The target is a type II toxin-antitoxin system RatA family toxin from a Gammaproteobacteria bacterium: MEYFEKTINIDEPVENIYSVIANINHYPDFLPYCISTTIMSIDNDIITARINFDFYRMKISICTKNKNTKNESIQMKLIDGPFSKFNAVWLFSETTSSSTQIKYSMEFTVLNPLIALLIKKNINTFIEKFIEAFRRQIKSQRN

The starting binder is a nanobody, numbered sequentially along its chain: EVQLVESGGGVVQPGGSLRLSCVASRITLDDNLMAWYRQTPGNQRDWLATISDEGITVYADSVKGRFTVSRDNAKNTVYLQMNSLRPEDTALYYCRDYYNGYWGQGTLVTVSS

A model of the two together, with the target as the first chain:
């Protein structure tokens, strides 16, 4: 079982941040390693989606069920993927009307030892690249 | 009607401990993010901790290391274990169901000598 958590502070209103992070359709446009996404279903605030990554020519495909609470949280659970377990939570808290704190927590277990080694060796780098890509995208979507 | 009922509040000395419970009725907590908040008079509710149905926990910096959130889905209950309590922890404590948007009525915690 691997655990990862991160606290991120962004000088943007929560709605600008949430709209980018919750919009899985646009991930391939800006998120590093993400090659494609497919929205498989939407039932109110429950979204089932497949996300395909290519990490250094290691292809990883995950399907998650996301329960969203607008501007407050995204709860992600594994439906299908190279994991025996994968769960993540995004929490969004406005610190001012123009700044937001995000807490991200993830737990996972990988049975494939090559994928496990890739993730364990690179998880911090991947997360920092993802955070920077989100920061840039949020800033570029500013109205 | 759906209810979240907090209990376990009371008066405790600084450095003491309390365990709060939040029991849900007419909904199942199995799939939901649950959270604890607190509120002092004249202020907005402050987020303290969140727990997922799978047991992922996230804490506000002000309580990390002192408070522990847990859940027992079989009892439809979420707990908040509060240790090393300080006078500034005096507040009305609420639980919340994120997905459905429900709040409890609150349970009062008073930390004083």
């Amino acid at each position: 079982m691997e655990y990862f958590e991160k606290t991120i502070n962004i000088d943007e209103p929560v709605e600008n941040i949430y709209s980018v992070i919750a919009n899985i359709n646009h991930y391939p446009d800006f998120l590093p390693y993400c090659i494609s996404t497919t929205i498989m279903s939407i039932d109110n605030d429950i979204i089932t989606a497949r996300i395909n990554f290519d990490f250094y020519r290691m292809k990883i495909s995950i399907c998650t069920k996301n329960k969203n609470t607008k501007n407050e949280s995204i709860q992600m659970k594994l439906i299908d993927g190279p994991f025996s377990k994968f769960n993540a939570v995004w929490l969004f808290s406005e610190t001012t009307s123009s700044s937001t704190q995000i807490k991200y927590s993830m737990e996972f277990t990988v049975l494939n030892p090559l994928i496990a080694l890739l993730i364990k060796k690179n998880i911090n780098t991947f997360i920092e690249k993802f955070i920077e890509a989100f920061r840039r995208q949020i800033k570029s979507q500013r109205n | 009607e759906v209810q979240l009922v907090e209990s376990g509040g009371g008066v405790v000395q600084p450095g003491g401990s309390l365990r709060l419970s939040c029991v849900a009725s007419r909904i199942t907590l199995d799939d939901n993010l649950m959270a604890w908040y607190r509120q002092t008079p004249g202020n907005q509710r402050d987020w303290l901790a969140t727990i997922s149905d799978e047991g992922i926990t996230v804490y506000a910096d002000s309580v990390k290391g002192r408070f522990t959130v847990s859940r027992d889905n079989a009892k439809n209950t979420v707990y908040l274990q509060m240790n090393s309590l300080r006078p500034e922890d005096t507040a009305l404590y609420y639980c919340r169901d994120y997905y459905n948007g429900y709040w409890g009525q609150g349970t009062l915690v008073t930390v004083s000598s």

No binder here has been made or assayed; all structures and binding effects are predictions.

The first candidate changes binder asparagine 32 to threonine and aspartate 53 to glutamine. Asn32 hydrogen-bonds to target Lys67, while Asp53 hydrogen-bonds to target Gln75 and forms a salt bridge with Lys77. Together the edits sharply reduce predicted binding. No reliable pose emerges; losing those polar contacts is a plausible cause.

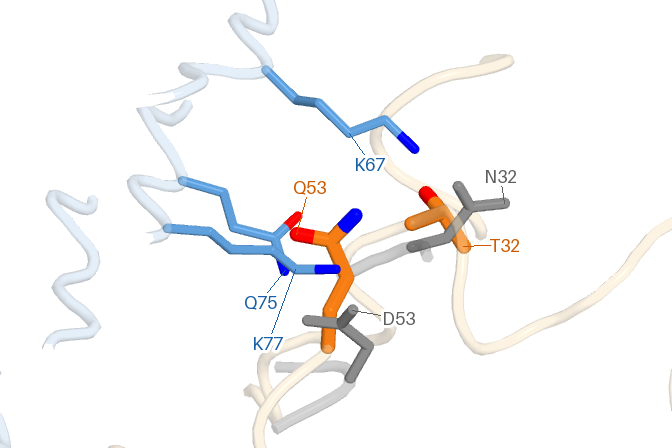
Asparagine 32 to threonine and aspartate 53 to glutamine are overlaid on the earlier pose, with old side chains gray, new ones orange, and target Lys67, Gln75 and Lys77 blue. Throughout, dashed lines are the polar contacts of just the one model drawn; only those that persist from model to model count as bonds in the text.

The next edits are leucine 33 to isoleucine and tyrosine 99 to alanine. Leu33 rests against target Gln75 and Val89, and Tyr99 against target Ile46 and Lys67. The working design is by far the better predicted binder. The candidate cannot be placed confidently, and neither edit can be blamed alone.

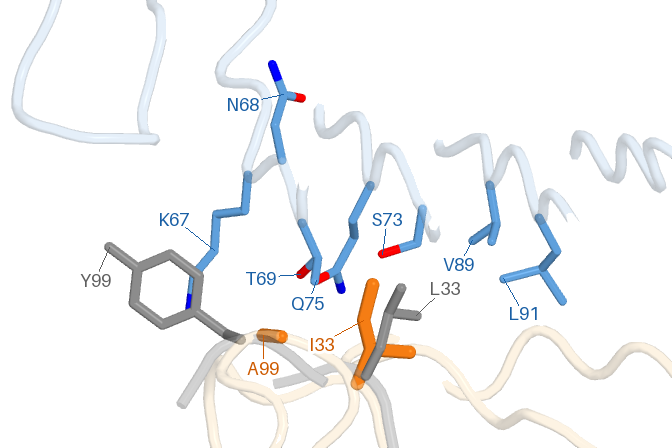
Leucine 33 to isoleucine and tyrosine 99 to alanine are overlaid on the earlier pose near target Lys67, Gln75 and Val89.

Glutamate 54 to serine is paired with valine 58 to isoleucine. Glu54 contacts target Asn87, and Val58 contacts target Leu91 and Lys103. Predicted binding is superior, and both edits are carried forward. Ser54 keeps its contact and hydrogen-bonds to target Glu107, while Ile58 additionally reaches target Val89 and Ser105. Less repulsion between acids and fuller hydrophobic packing may both contribute.

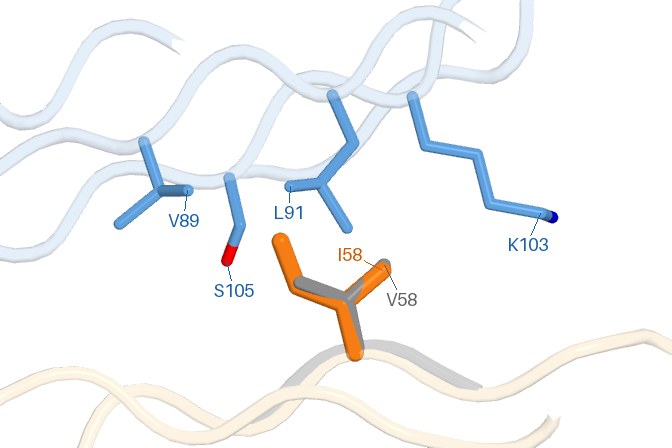
Valine 58 to isoleucine is shown with target Val89, Leu91, Lys103 and Ser105.

Leucine 33 to isoleucine returns with serine 54 to arginine. Leu33 touches target Gln75 and Val89, and Ser54 engages target Asn87 and Glu107. The pair is likely a large setback, and yields no dependable pose. Both candidates containing Ile33 fare badly, which casts suspicion on its branching without isolating it.

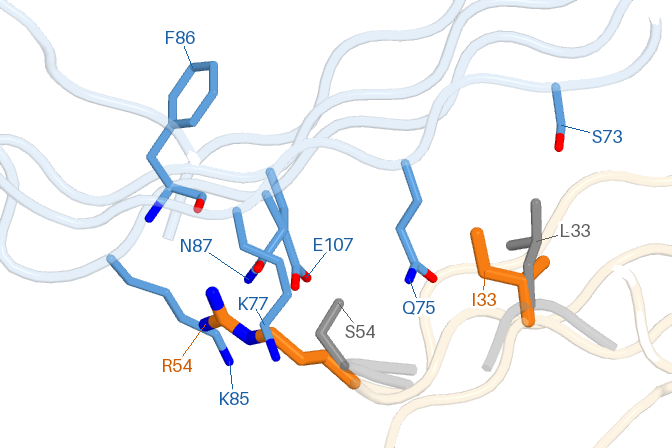
Leucine 33 to isoleucine and serine 54 to arginine are overlaid on the earlier pose near target Gln75, Asn87 and Glu107.

Serine 52 to methionine enlarges a residue that only grazes target Gln75 and Val89. The candidate is expected to bind less avidly. Met52 lies against target Gln75, Lys77 and Asn87, but binder Asp53 loses its backbone hydrogen bond to Gln75 and its packing against Lys77, suggesting that methionine crowds its neighbor.

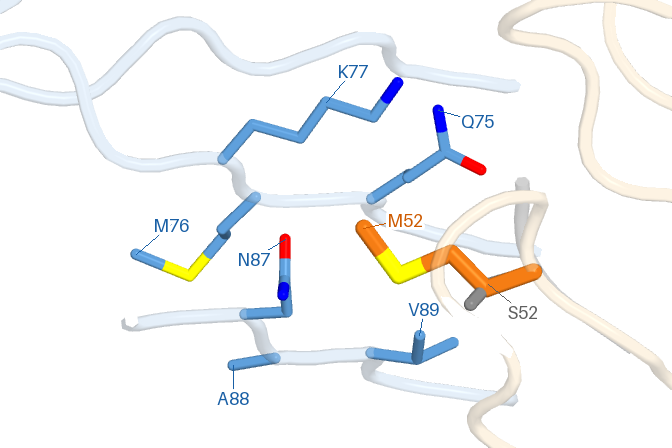
Serine 52 to methionine is shown with target Gln75, Lys77 and Asn87.

Tyrosine 99 to glutamate replaces the ring lying against target Ile46 and Lys67. The modelled grip loosens greatly. Glu99 forms a salt bridge with Lys67, but binder Asp31, Asn32 and Tyr98 lose hydrogen bonds to target Gln75, Lys67 and Thr69, respectively. The new charge pair apparently cannot offset that disruption.

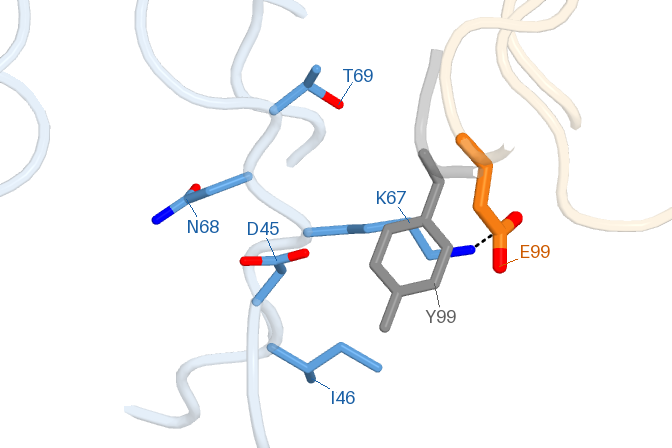
Tyrosine 99 to glutamate appears beside target Asp45, Ile46 and Lys67.

Aspartate 31 to phenylalanine replaces a residue with backbone hydrogen bonds to target Lys67 and Gln75 and a salt bridge to Lys77. The edit boosts predicted binding and is kept. Phe31 nestles against target Ile46, Lys65, Lys67, Gln75 and Lys77, and binder Asp30 takes over the salt bridge. Lysines have long hydrocarbon stems, and covering them probably outweighs the hydrogen bonds lost nearby.

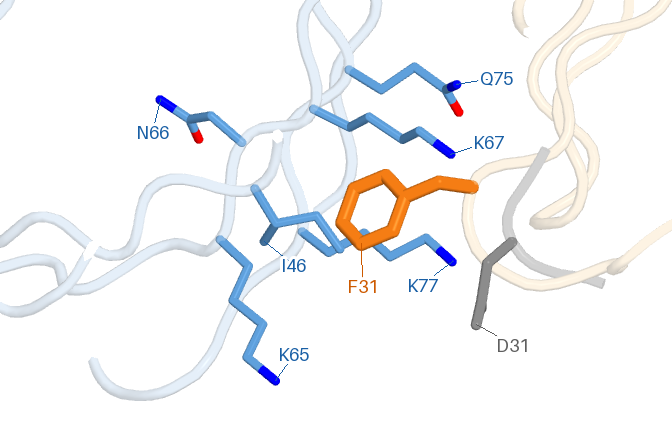
Aspartate 31 to phenylalanine appears among target Ile46, Lys65, Lys67, Gln75 and Lys77.

Tyrosine 98 to tryptophan enlarges a ring touching target Glu72 and Leu91. Of the two, the working design is the better predicted binder. Trp98 retains the Leu91 contact and hydrogen-bonds to Glu72, but binder Arg96 loses its salt bridge to that glutamate, probably an unfavorable exchange.

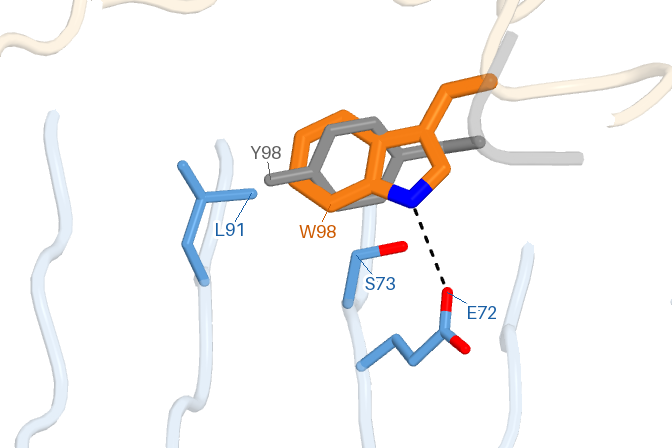
Tyrosine 98 to tryptophan is shown with target Glu72, Ser73 and Leu91.

Tyrosine 98 to phenylalanine accompanies tyrosine 99 to serine. Tyr98 contacts target Glu72 and Leu91; Tyr99 now touches target Lys67 and hydrogen-bonds to Asp45. Computed binding is about the same, and the working design stays. Phe98 keeps the Leu91 contact while Ser99 merely brushes Lys67, suggesting that neither the Tyr98 hydroxyl nor the Tyr99 ring is essential here.

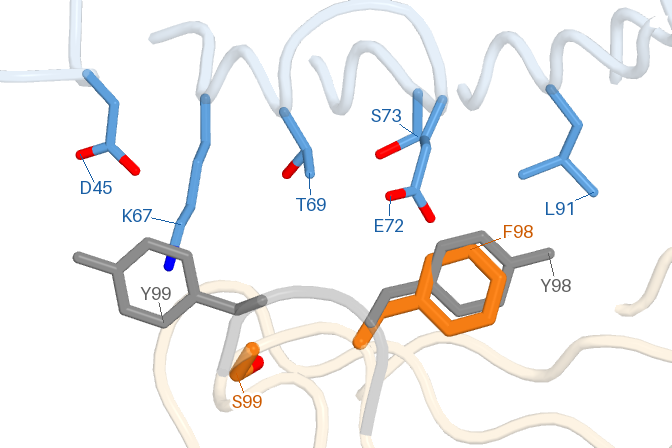
Tyrosine 98 to phenylalanine and tyrosine 99 to serine appear with target Asp45, Lys67, Glu72 and Leu91.

Aspartate 53 to tryptophan comes with tyrosine 99 to histidine. Asp53 pairs with target Lys77, and Tyr99 contacts target Asp45 and Lys67. The combination is likely a major setback. His99 preserves the tyrosine's contacts, whereas Trp53 gives up the salt bridge and covers target Lys65, Lys67, Gln75 and Lys77. Binder Phe31 loses part of its packing, so the two rings may compete for this patch.

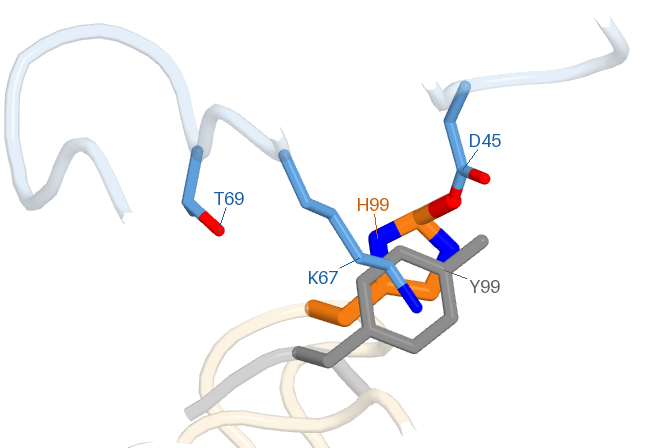
Tyrosine 99 to histidine is shown with target Asp45, Lys67 and Thr69.

Phenylalanine 31 to tyrosine adds a hydroxyl to the ring contacting target Ile46, Lys65, Lys67, Gln75 and Lys77. This candidate is predicted to bind less tightly. Tyr31 hydrogen-bonds to the Lys65 backbone but loses the Ile46 contact and a backbone hydrogen bond to Gln75. Accommodating the hydroxyl may shift the ring.

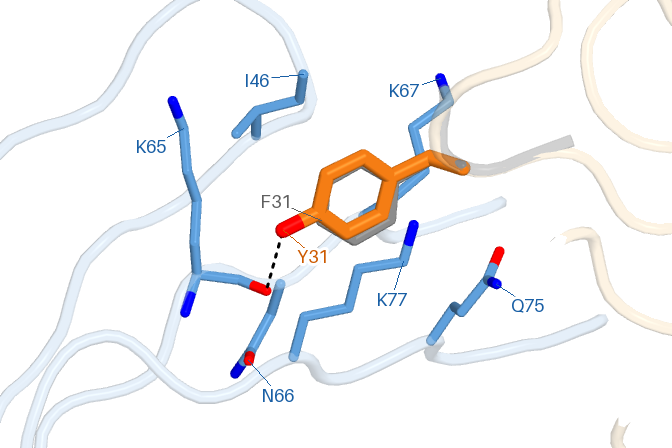
Phenylalanine 31 to tyrosine appears beside target Ile46, Lys65 and Gln75.

Isoleucine 58 to alanine is combined with tyrosine 98 to phenylalanine. Ile58 covers target Val89, Leu91, Lys103 and Ser105, and Tyr98 meets target Glu72 and Leu91. The predicted hold weakens greatly, with no trustworthy pose. Because Phe98 is tolerated alongside Ser99, lost bulk at position 58 is the likelier cause.

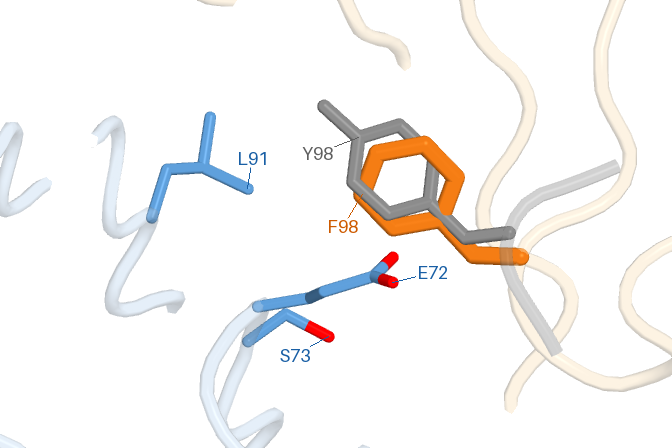
Tyrosine 98 to phenylalanine is shown with target Glu72, Ser73 and Leu91.

Phenylalanine 31 to glutamine puts a polar chain in place of the ring among target Ile46, Gln75 and the lysines. The edit strongly reduces predicted binding. Gln31 makes only a backbone hydrogen bond to target Lys67, and binder Asp30 loses its salt bridge to target Lys77. The missing ring packing probably explains much of the decline.

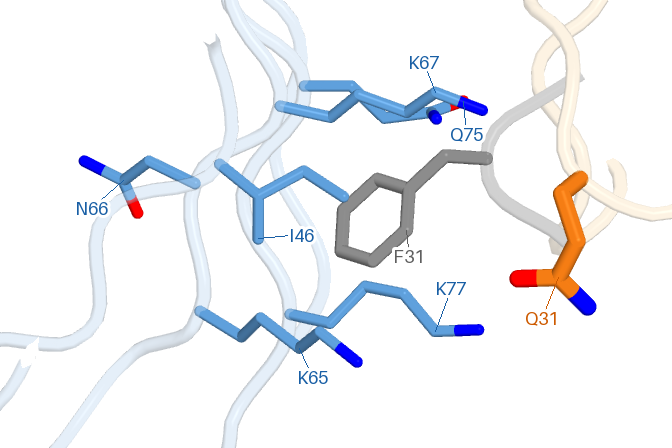
Phenylalanine 31 to glutamine appears with target Ile46, Lys67 and Lys77.

Serine 52 to valine adds a branched side chain where serine lightly touches target Gln75 and Val89. The working design is predicted to be the better binder. Val52 presses against both, but binder Ile56 loses contact with target Ala88 and Val89, and binder Tyr98 with target Leu91. As with methionine, extra bulk seems to disturb other contacts.

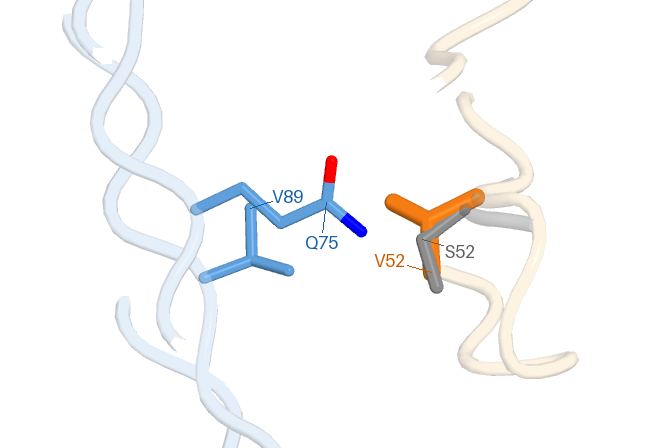
Serine 52 to valine is shown with target Gln75 and Val89.

Threonine 57 to lysine replaces a residue that scarcely reaches target Ser105. Set against the working design, the candidate has superior predicted binding, and the edit is carried forward. Lys57 makes no persistent target contact, and binder Tyr98 loses its packing against target Glu72, so the contacts do not explain the gain.

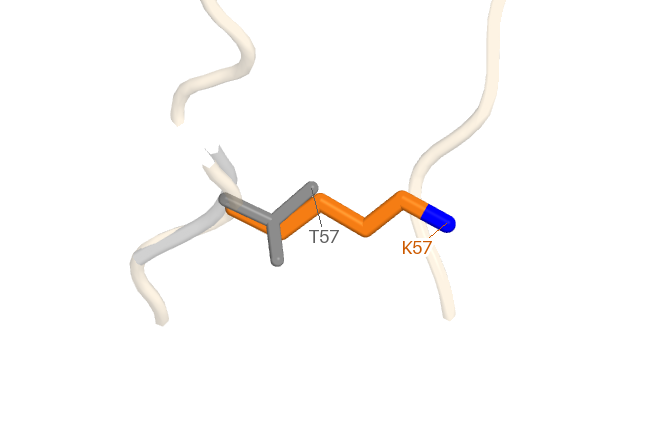
Threonine 57 to lysine is shown with no target residue close enough to draw.

Leucine 29 to threonine alters a residue in marginal contact with target Lys77. It is likely a setback. Thr29 has no lasting target contact, and binder Asp53 and Tyr99 lose the hydrogen bonds they make to target Gln75 in the working design. Leu29 may matter indirectly, by supporting loop shape.

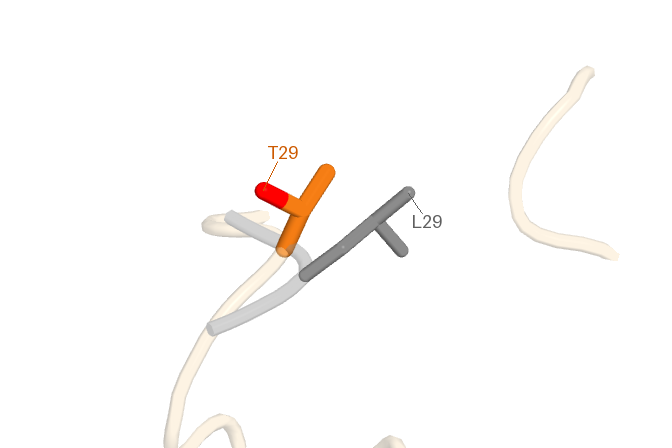
Leucine 29 to threonine is shown with no target residue close enough to draw.

Phenylalanine 31 to glutamine recurs with binder Lys57 present, where the ring also touches target Asn66. The candidate is expected to bind far less avidly. Gln31 makes backbone hydrogen bonds to target Lys67 and Gln75, but binder Asp53 and Tyr99 lose their bonds to Gln75. Again, polar contacts seem a poor substitute for the ring.

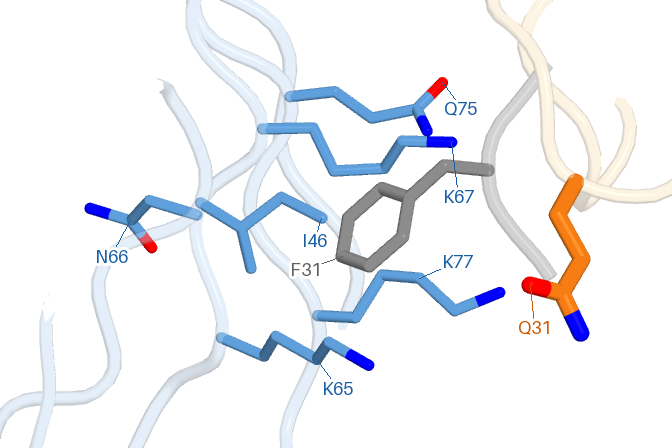
Phenylalanine 31 to glutamine appears with target Asn66, Lys67 and Gln75.

Phenylalanine 31 to leucine places a smaller hydrophobic residue on the same patch of target Ile46, Asn66, Gln75 and the lysines. The modelled grip loosens markedly. Leu31 only skims target Lys67 and Gln75, suggesting that hydrophobicity is insufficient without the ring's reach and flat face.

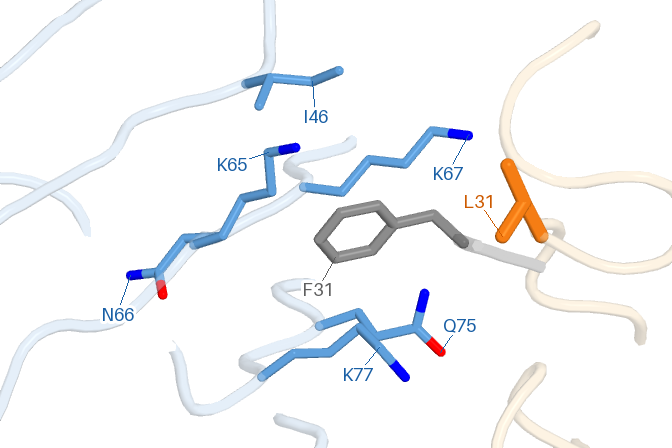
Phenylalanine 31 to leucine appears with target Ile46, Lys67 and Gln75.

The best design overall carries Phe31, Ser54, Lys57 and Ile58, has a confidently modelled interface, and is predicted to bind far better than the starting nanobody: EVQLVESGGGVVQPGGSLRLSCVASRITLDFNLMAWYRQTPGNQRDWLATISDSGIKIYADSVKGRFTVSRDNAKNTVYLQMNSLRPEDTALYYCRDYYNGYWGQGTLVTVSS

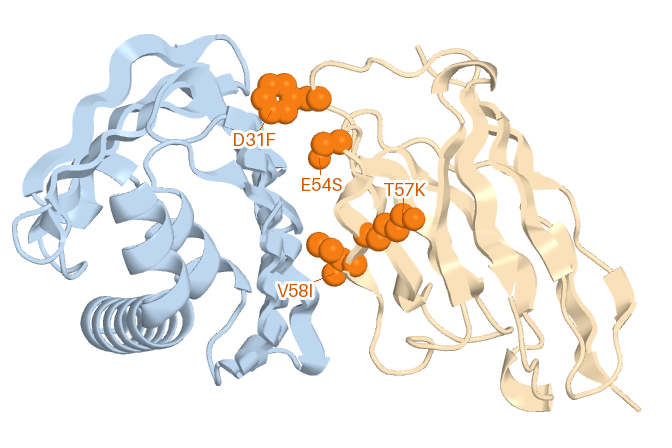
The whole final complex shows the target in pale blue, the binder in pale orange, and side chains that differ from the start as orange spheres.

The predictions favor a binder that covers two patches on the target's strands. Around target Ile46, Lys65, Lys67, Gln75 and Lys77, they prefer phenylalanine at binder position 31 to aspartate, tyrosine, glutamine or leucine. Around target Val89, Leu91 and Lys103, they favor substantial nonpolar packing, supplied by binder Leu33, Trp47, Ile56, Ile58 and Tyr98. The benefit of Ile58 is not separated from that of the small, polar Ser54 beside target Glu107.

The best model also retains salt bridges from binder Asp53, Asp61, Lys64 and Arg96 to target Lys77, Lys103, Glu5 and Glu72, respectively. Binder Leu29 and Lys57 are preferred to threonine despite little direct contact. The predictions argue against enlarging binder Ser52, against tryptophan at 98 or glutamate at 99, and, less certainly, against replacing Leu33 or Asp53 or shrinking Ile58. Several of these edits add a contact of their own while costing other residues theirs, so each is best judged across the whole interface.